# Nanobody swaps on the helical face of a MntA antitoxin

The binder covered a mostly helical surface of its target, where methionine, alanine and tyrosine side chains formed a nonpolar patch bordered by polar and charged groups. The target was a type VII toxin-antitoxin system MntA family adenylyltransferase antitoxin from an unclassified Pseudoalteromonas, and the binder was a nanobody (VHH).

Target sequence: MIEKEKIIVQCLREKIPTLTLVYLFGSRADGSNTTKSDYDVAILTSQPLDNYQRFTIAQELAIRLDCDVDLVDLRQASTVLKMQVASTGRLLFGEKIEDDTFSAAAYSMYAHLQEQRRDVVDAYIQGVKDE

Starting nanobody: QVKLEESGGGSVQAGGSLRLSCAASGHTISNSIMGWFRQVPGKEREGVARIRTRDGNTWYADSVRDRFTISQDNAKNTVYLQMNSLKLEDTAIYYCTLFVPAKSKGQEGYMVWGQGTQVTVSS

Modelled complex:
């Protein structure tokens, strides 16, 4: 784990006692980043994290990293974003069981959402044709 | 252009084994989620197994745990489902899935589905 990633984990663990998972995602996780790219960081916590705390922590990280930081709260993230993090995120902190549980839930929820959306669109299109 | 080609389905007696294959084209599987759903006619599709290809992390539905194994071969851009100790209730159409992640923050990823392959387990 590189130095900047250690800074991320250390800062988050200091400020969030209920932290269970940290993922790095986006360009910095897949190596397509530039030196100016944002750090896209996703977290899961065992208790809700208020938005003011999250904003304050993101600003602290941005100062320490000298780079813009997008700090995503996975409890509040959309199903699409959860799936993105589950698929391409690199785990920086957390137990295997927590990672497994989050990733499996994201996959199942996304597949279910896609199926429901398809059914509703198909029903609407068929209704329009019948009129 | 991302396509999935499933193979390995067929008929087998209870207690037997089958190995399903899912070859992807138009997308390299090394950093995604692939998996299998199954569907019995008249019922909803259910998740069977999935693998996070970046690190090999796997998940299985309780109904197949310890009987089915999902694996990947990145060189062949392929995921496999080894199905052992098959039961009558495993009879279904099996669909391979691949989640293609979004490349930038404002875009959505999407899931690609295979055409389905029939697995029939008989007594």
């Amino acid at each position: 784990m590189i130095e900047k990633e250690k800074i991320i984990v250390q800062c988050l663990r200091e400020k969030i006692p209920t932290l269970t998972l940290v993922y790095l995602f986006g360009s910095r996780a897949d190596g397509s980043n530039t030196t100016k790219s944002d750090y896209d960081v996703a977290i899961l916590t065992s208790q809700p994290l208020d938005n003011y705390q999250r904003f304050t922590i993101a600003q602290e990280l941005a100062i320490r990293l000298d780079c813009d930081v997008d700090l995503v709260d996975l409890r509040q993230a959309s199903t699409v974003l959860k799936m993105q993090v589950a698929s391409t995120g690199r785990l920086l902190f957390g137990e295997k069981i927590e990672d497994d549980t989050f990733s499996a839930a994201a996959y199942s929820m996304y597949a279910h959402l896609q199926e429901q959306r398809r059914d509703v669109v198909d029903a609407y299109i068929q209704g329009v044709k019948d009129e | 252009q991302v396509k999935l080609e499933e193979s390995g389905g067929g008929s087998v007696q209870a207690g037997g084994s089958l190995r399903l294959s899912c070859a992807a084209s138009g997308h390299t599987i090394s950093n995604s989620i692939m998996g299998w759903f199954r569907q019995v006619p008249g019922k909803e599709r259910e998740g069977v197994a999935r693998i996070r290809t970046r690190d090999g992390n796997t998940w299985y539905a309780d109904s197949v745990r310890d009987r089915f194994t999902i694996s990947q071969d990145n060189a062949k851009n392929t995921v496999y489902l080894q199905m052992n100790s098959l039961k009558l209730e495993d009879t279904a159409i099996y669909y391979c899935t691949l989640f293609v992640p979004a490349k930038s923050k404002g875009q959505e990823g999407y899931m690609v589905w295979g055409q389905g392959t029939q697995v029939t387990v008989s007594s």

All structures and outcomes here came from computational prediction, not measurement. Numbering runs sequentially along each chain and follows no antibody scheme. Each trial made swaps in the incumbent, the best nanobody so far, and was compared with it.

## Trial 1: G109P

Gly109, in CDR3, hydrogen-bonded through its backbone to target Tyr110. The swap to proline was computed to be favorable and was carried forward. Pro109 kept that bond and rested against target Val80, while binder Glu108 left Val80 and binder Lys105 lost its salt bridge to target Asp40. The ring probably supplied nonpolar contact while stiffening the loop.

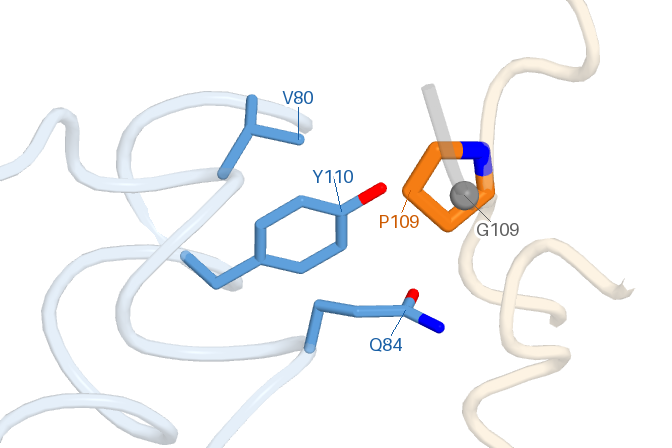
G109P beside target Val80, Gln84 and Tyr110, with the old residue gray, the new one orange and target residues blue. The close-ups each come from a single predicted structure, whose polar contacts are dashed; some don't hold up in repeat predictions, and the text doesn't count them.

## Trial 2: R52K+F99V

CDR2 Arg52 formed a salt bridge with target Asp99 and a hydrogen bond to target Ser103, while CDR3 Phe99 lay against target Met83, Gln84, Ser87 and Tyr110. This pair was computed to be unfavorable and was dropped. Lys52 preserved arginine's contacts, but Val99 reached only target Met83 and Tyr107. Poorer filling of the aromatic ring's site was a plausible cause, though neither swap was isolated.

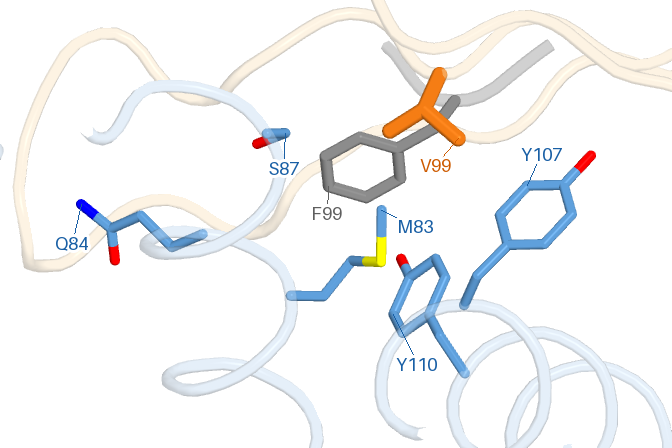
F99V with target Met83, Gln84, Ser87, Tyr107 and Tyr110.

## Trial 3: S32N+R54N

Ser32 in CDR1 grazed target Ser87, and Arg54 in CDR2 leaned on target Arg90. Computed to be favorable, the double swap became the incumbent. Asn32 hydrogen-bonded to target Ser87 and Asn54 to the backbone of target Gly89. Binder Gly35 and Arg50 also gained bonds, to target Tyr107 and Ser103 respectively. Added polar contacts and the removal of a positive charge beside another may have helped in this background.

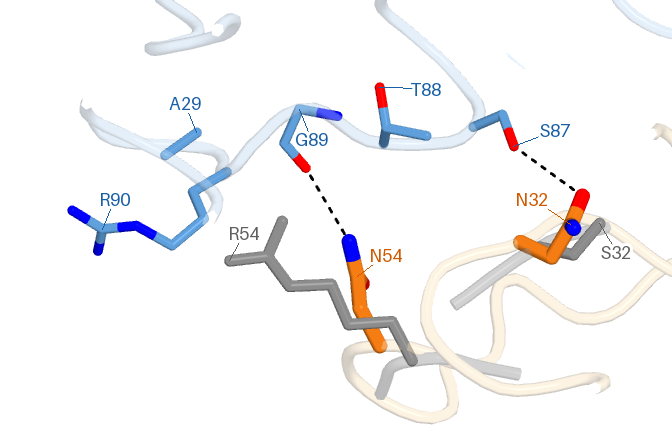
S32N+R54N with target Ala29, Ser87, Thr88, Gly89 and Arg90.

## Trial 4: I33L

CDR1 Ile33 nestled among target Met83, Ala86, Ser87 and Tyr107. Leucine there was computed to be unfavorable, so isoleucine stayed. Leu33 kept the same neighbors and added a backbone bond to target Ser87, but binder Asn32 lost its own bond to that serine. Moving the side-chain branch may have disturbed the local fit.

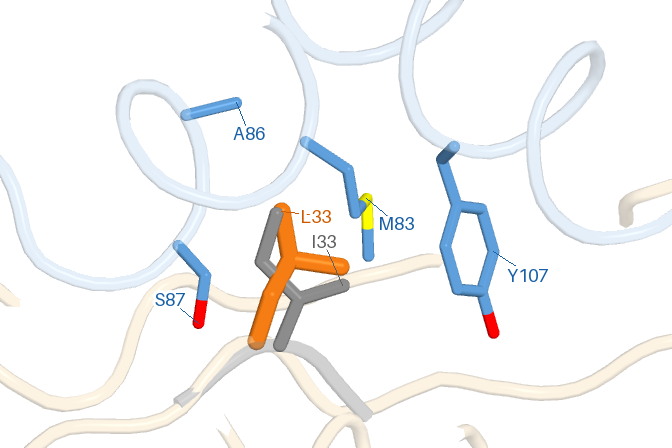
I33L among target Met83, Ala86, Ser87 and Tyr107.

## Trial 5: R50H+F99L

CDR2 Arg50 made a salt bridge with target Asp100, bonded to target Ser103 and touched target Tyr107. Phe99 spanned target Met83, Gln84, Ser87 and Tyr110. The swaps were computed to be unfavorable and were discarded. His50 contacted target Ser103, Ala104 and Tyr107 without arginine's polar bonds, and Leu99 retained only target Met83 and Tyr110. Either loss could have accounted for the result.

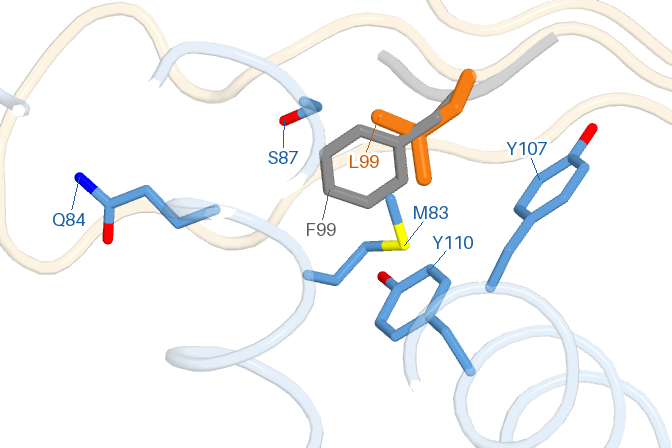
F99L with target Met83, Gln84, Ser87, Tyr107 and Tyr110.

## Trial 6: R52W+P101F

Arg52 paired with target Asp99, and CDR3 Pro101 sat against target Thr88. Making both aromatic was computed to be strongly unfavorable, and the incumbent stood. The variant could not be placed reliably, so lost charge pairing and excess bulk remained only possible explanations.

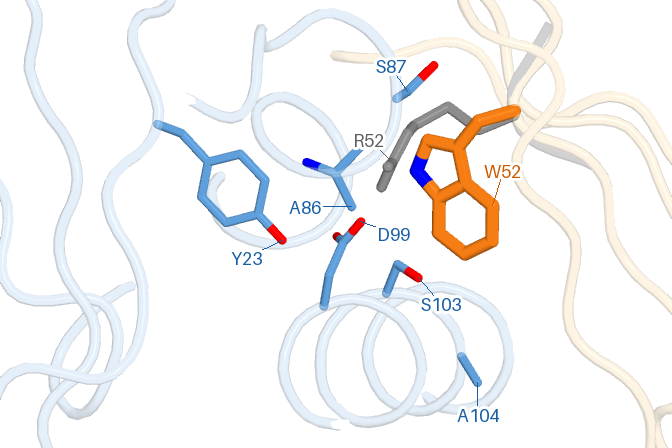
R52W laid onto the earlier design's pose, near target Tyr23, Ser87, Asp99 and Ser103.

## Trial 7: R50I+Y110R

Arg50 engaged target Asp100, Ser103 and Tyr107, while the binder's Tyr110, in CDR3, made a backbone bond to the target's Tyr110. The combination was computed to be strongly unfavorable and was set aside. Ile50 kept only target Tyr107, and Arg110 found no lasting partner. The nanobody shifted, with its Ile33 leaving target Met83 and Ala86, which suggested that the disruption had spread into the nonpolar patch.

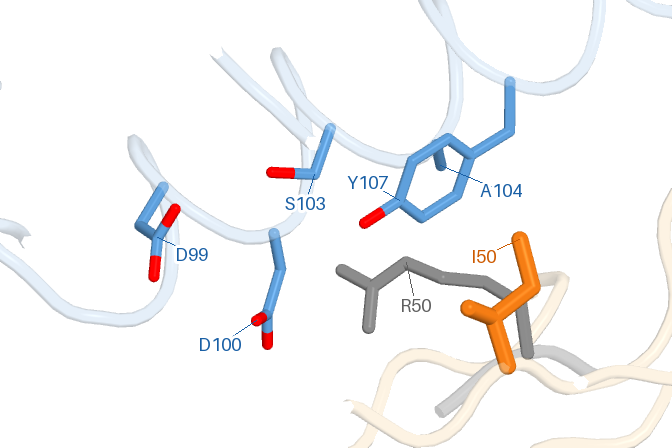
R50I with target Asp99, Asp100, Ser103, Ala104 and Tyr107.

## Trial 8: R52S+P109N

Arg52 supplied the salt bridge to target Asp99, and Pro109 contacted target Val80 and Tyr110. Small polar replacements were computed to be highly unfavorable and were not kept. No dependable binding geometry emerged. Removing a charge pair and a loop restraint together may have loosened both CDR2 and CDR3.

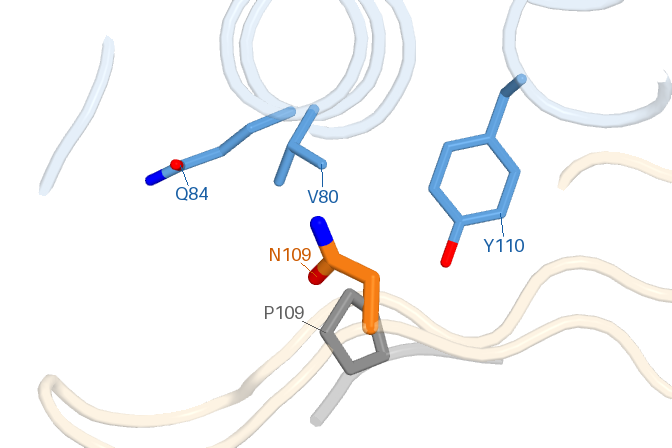
P109N with target Val80, Gln84 and Tyr110.

## Trial 9: P109V+M111A

Pro109 rested on target Val80, and its CDR3 neighbor Met111 covered target Tyr107, Tyr110 and Ala111, with a backbone bond to target Gln114. These swaps were computed to be strongly unfavorable, leaving the incumbent unchanged. The placement was too uncertain to show contacts, but alanine would be expected to leave much of methionine's space empty, and valine lacks proline's ring.

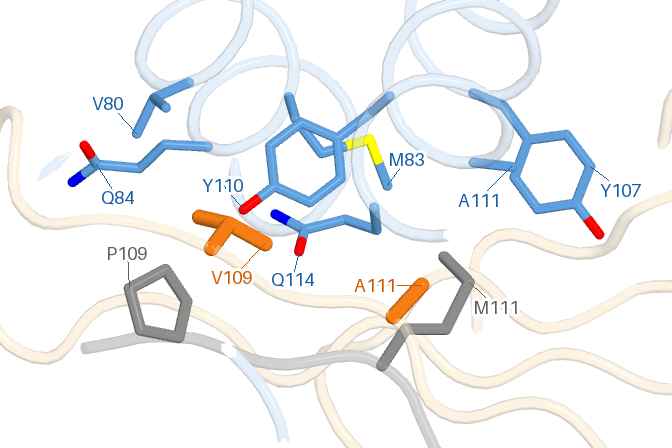
P109V+M111A near target Val80, Tyr107, Tyr110, Ala111 and Gln114.

## Trial 10: N54G+P109A

Asn54 bonded to the backbone of target Gly89, and Pro109 met target Val80 and Tyr110. Trimming both was computed to be unfavorable, and neither swap was retained. Gly54 had no stable contact, while Ala109 kept the backbone bond to target Tyr110 but lost target Val80. Each smaller residue apparently fell short of its partner.

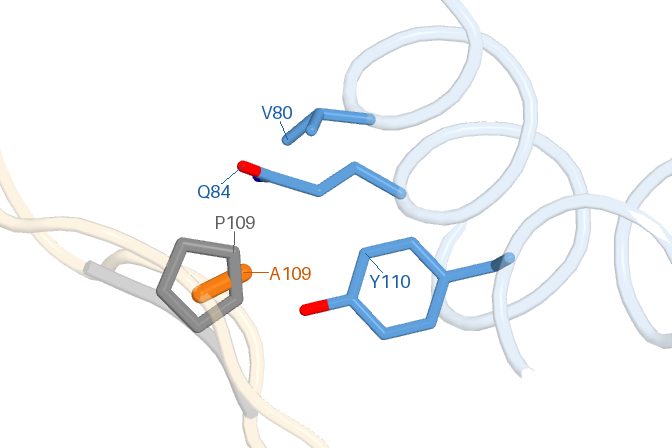
P109A with target Val80, Gln84 and Tyr110.

## Trial 11: I33M+Q107E

Ile33 touched target Met83, Ala86, Ser87 and Tyr107, whereas CDR3 Gln107 had no consistent partner. The pair was computed to be favorable and gave a new incumbent. Met33 kept those neighbors and added a backbone bond to target Ser87, and binder Arg52 gained contacts with target Ala86, Ser87 and Ser103.

Leucine had made the same backbone bond without benefit, so methionine's flexible, unbranched shape seemed a likelier reason. Binder Glu107 formed no persistent contact, but an effect of its charge could not be excluded.

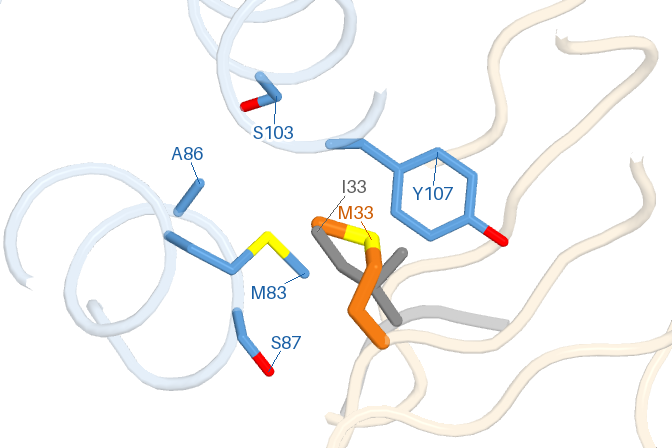
I33M among target Met83, Ala86, Ser87, Ser103 and Tyr107.

## Trial 12: N32K+F99L

Asn32 now only brushed target Ser87, and Phe99 still covered target Met83, Gln84, Ser87 and Tyr110. Computed to be strongly unfavorable, this variant was dropped. Lys32 found no regular partner, Leu99 lost target Gln84 and Ser87, and binder Met33 and Arg52 lost their bonds to target Ser87 and Ala86 respectively. The fit along that helix had probably loosened.

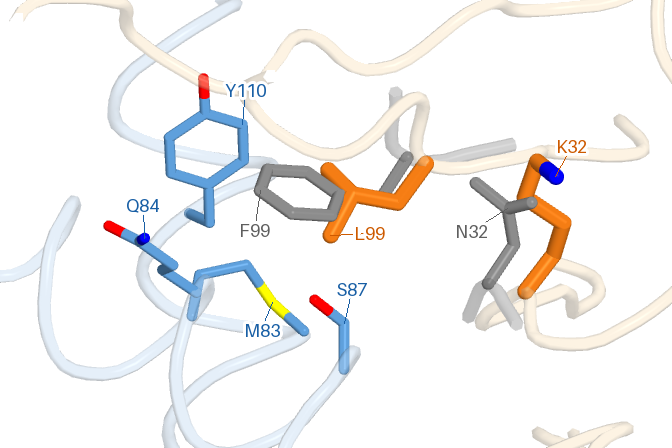
N32K+F99L with target Met83, Gln84, Ser87 and Tyr110.

## Trial 13: M33L

Met33 lay among target Met83, Ala86, Ser87 and Tyr107, with a backbone bond to the serine. This single swap was computed to be strongly unfavorable, so methionine stayed. Leu33 touched the same residues without that bond, and binder Arg52 lost its bond to target Ala86. Leucine had now fared worse than both isoleucine and methionine, suggesting that shape mattered beyond hydrophobicity.

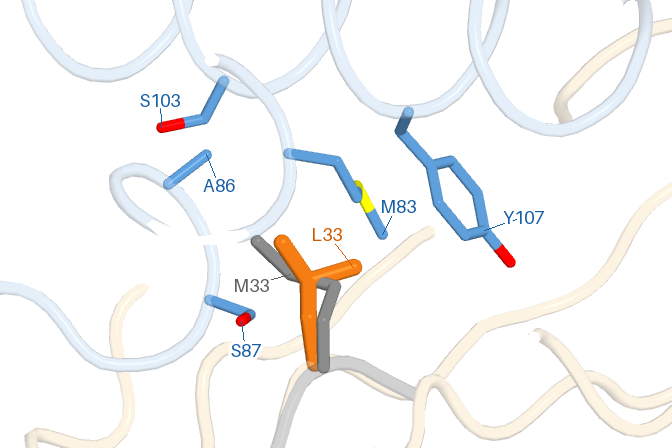
M33L among target Met83, Ala86, Ser87, Ser103 and Tyr107.

## Trial 14: F99L+Y110R

Phe99 bridged target Met83, Gln84, Ser87 and Tyr110, while binder Tyr110 skimmed target Tyr110 and Gln114. The result was computed to be highly unfavorable, and the incumbent held. Leu99 again lost target Gln84 and Ser87, and Arg110 settled on no partner. Binder Pro109 gained contacts, but these apparently could not offset the losses at binder positions 33, 52 and 99.

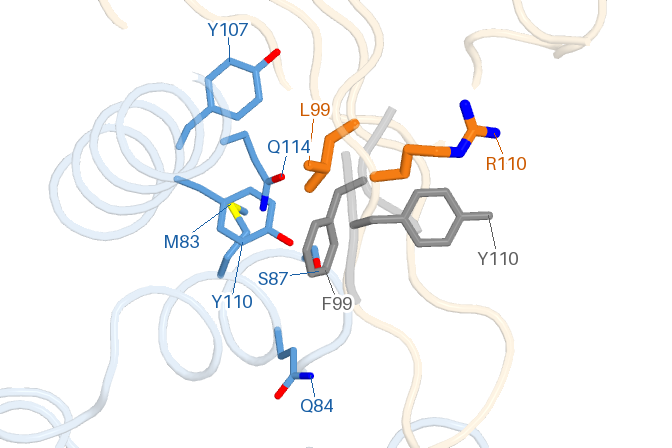
F99L+Y110R near target Met83, Gln84, Ser87, Tyr110 and Gln114.

## Trial 15: T58A

CDR2 Thr58 made only glancing contact with target Lys96 and Asp100. Alanine was computed to be about neutral and was not adopted. Ala58 was just as peripheral, so the threonine side chain probably contributed little.

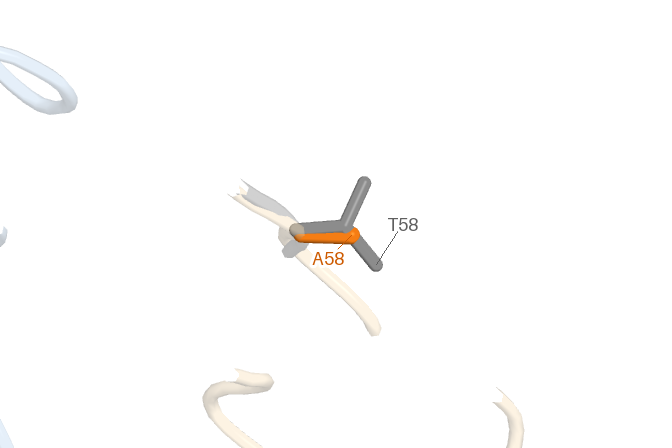
T58A, with no target residue close enough to be drawn.

## Trial 16: N57Q+F99L

CDR2 Asn57 lightly touched target Lys96, Asp99 and Asp100, and Phe99 occupied its site beside target Met83, Gln84, Ser87 and Tyr110. Together the swaps were computed to be strongly unfavorable and were discarded. The predicted complex was too uncertain for contacts to explain why, although every earlier variant carrying Leu99 had also lost ground.

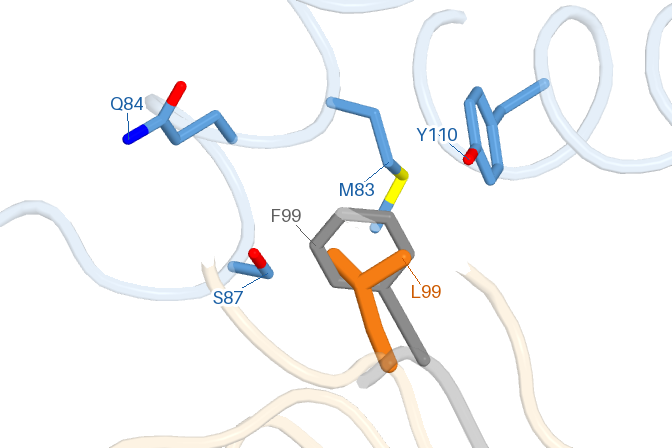
F99L with target Met83, Gln84, Ser87 and Tyr110.

## Trial 17: N32S+N54R

Asn32 grazed target Ser87, and Asn54 bonded to the backbone of target Gly89. Restoring the starting residues was computed to be roughly neutral, and the incumbent remained. Ser32 stayed marginal, while Arg54 kept the bond and touched target Arg90. The asparagines' earlier advantage seemed to depend on context, perhaps because Asn32 had already lost its hydrogen bond.

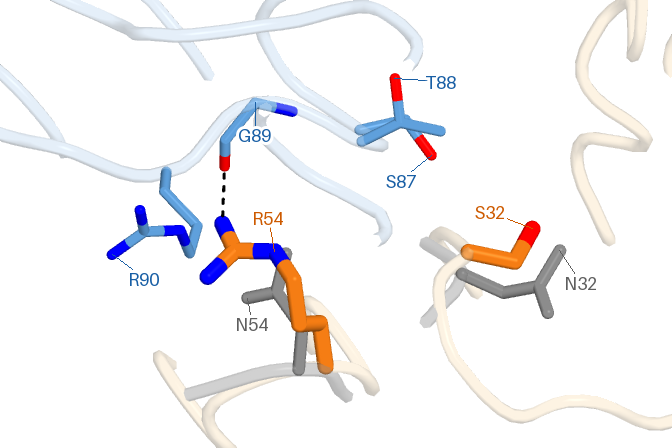
N32S+N54R with target Ser87, Thr88, Gly89 and Arg90.

## Trial 18: N32S+A102Y

Asn32 sat at the fringe of target Ser87, and CDR3 Ala102 made a backbone bond to target Gln84. This pair was computed to be favorable and was kept. Tyr102 preserved the bond and added packing against that glutamine, while Ser32 remained peripheral. Binder Asn57 gained a bond to target Asp100, and binder Met33 lost its bond to target Ser87. The tyrosine's larger surface was a plausible reason, but it was never tested alone.

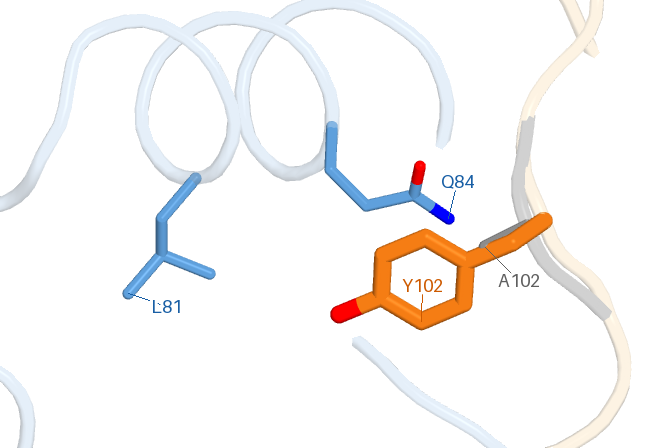
A102Y beside target Leu81 and Gln84.

## The resulting design: I33M+R54N+A102Y+Q107E+G109P

The best design overall came from trial 18, with binder position 32 back at serine. It was computed to be far more favorable than the start, and its interface was predicted with moderate confidence.

Final nanobody: QVKLEESGGGSVQAGGSLRLSCAASGHTISNSMMGWFRQVPGKEREGVARIRTNDGNTWYADSVRDRFTISQDNAKNTVYLQMNSLKLEDTAIYYCTLFVPYKSKGEEPYMVWGQGTQVTVSS

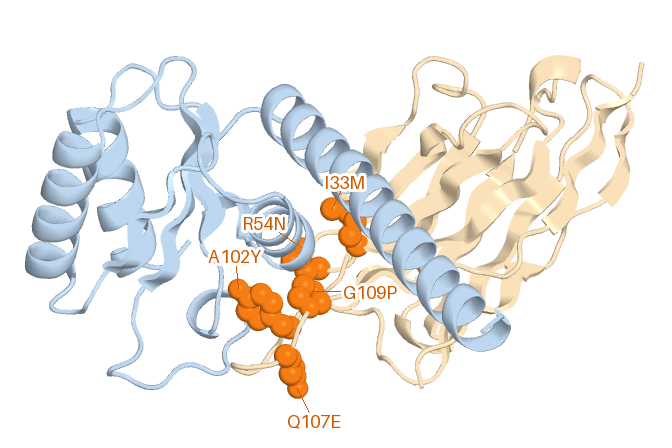
The whole final complex, with the target pale blue, the binder pale orange and side chains that differ from the start as orange spheres.

## What the predictions favored

The predictions favored close nonpolar coverage of target Met83, Tyr107 and Tyr110, supplied by binder Met33, Phe99 and Met111 with support from framework Phe37. At the margins, they favored binder Pro109 against target Val80 and, less certainly, binder Tyr102 against target Gln84. On the polar side, binder Arg52 gave target Asp99 a long, positive partner, binder Arg50 lay along target Tyr107, and binder Asn54 bonded to the backbone of target Thr88 and Gly89. There was room for serine or asparagine at binder position 32, and for threonine or alanine at 58.

The clearest thing to avoid was leucine at binder position 33, which was unfavorable alone in two backgrounds. Paired swaps, which could not assign individual blame, also argued against shrinking binder Phe99 or Met111, replacing binder Pro109, removing the positive charge at binder position 50 or 52, and putting arginine at binder position 110.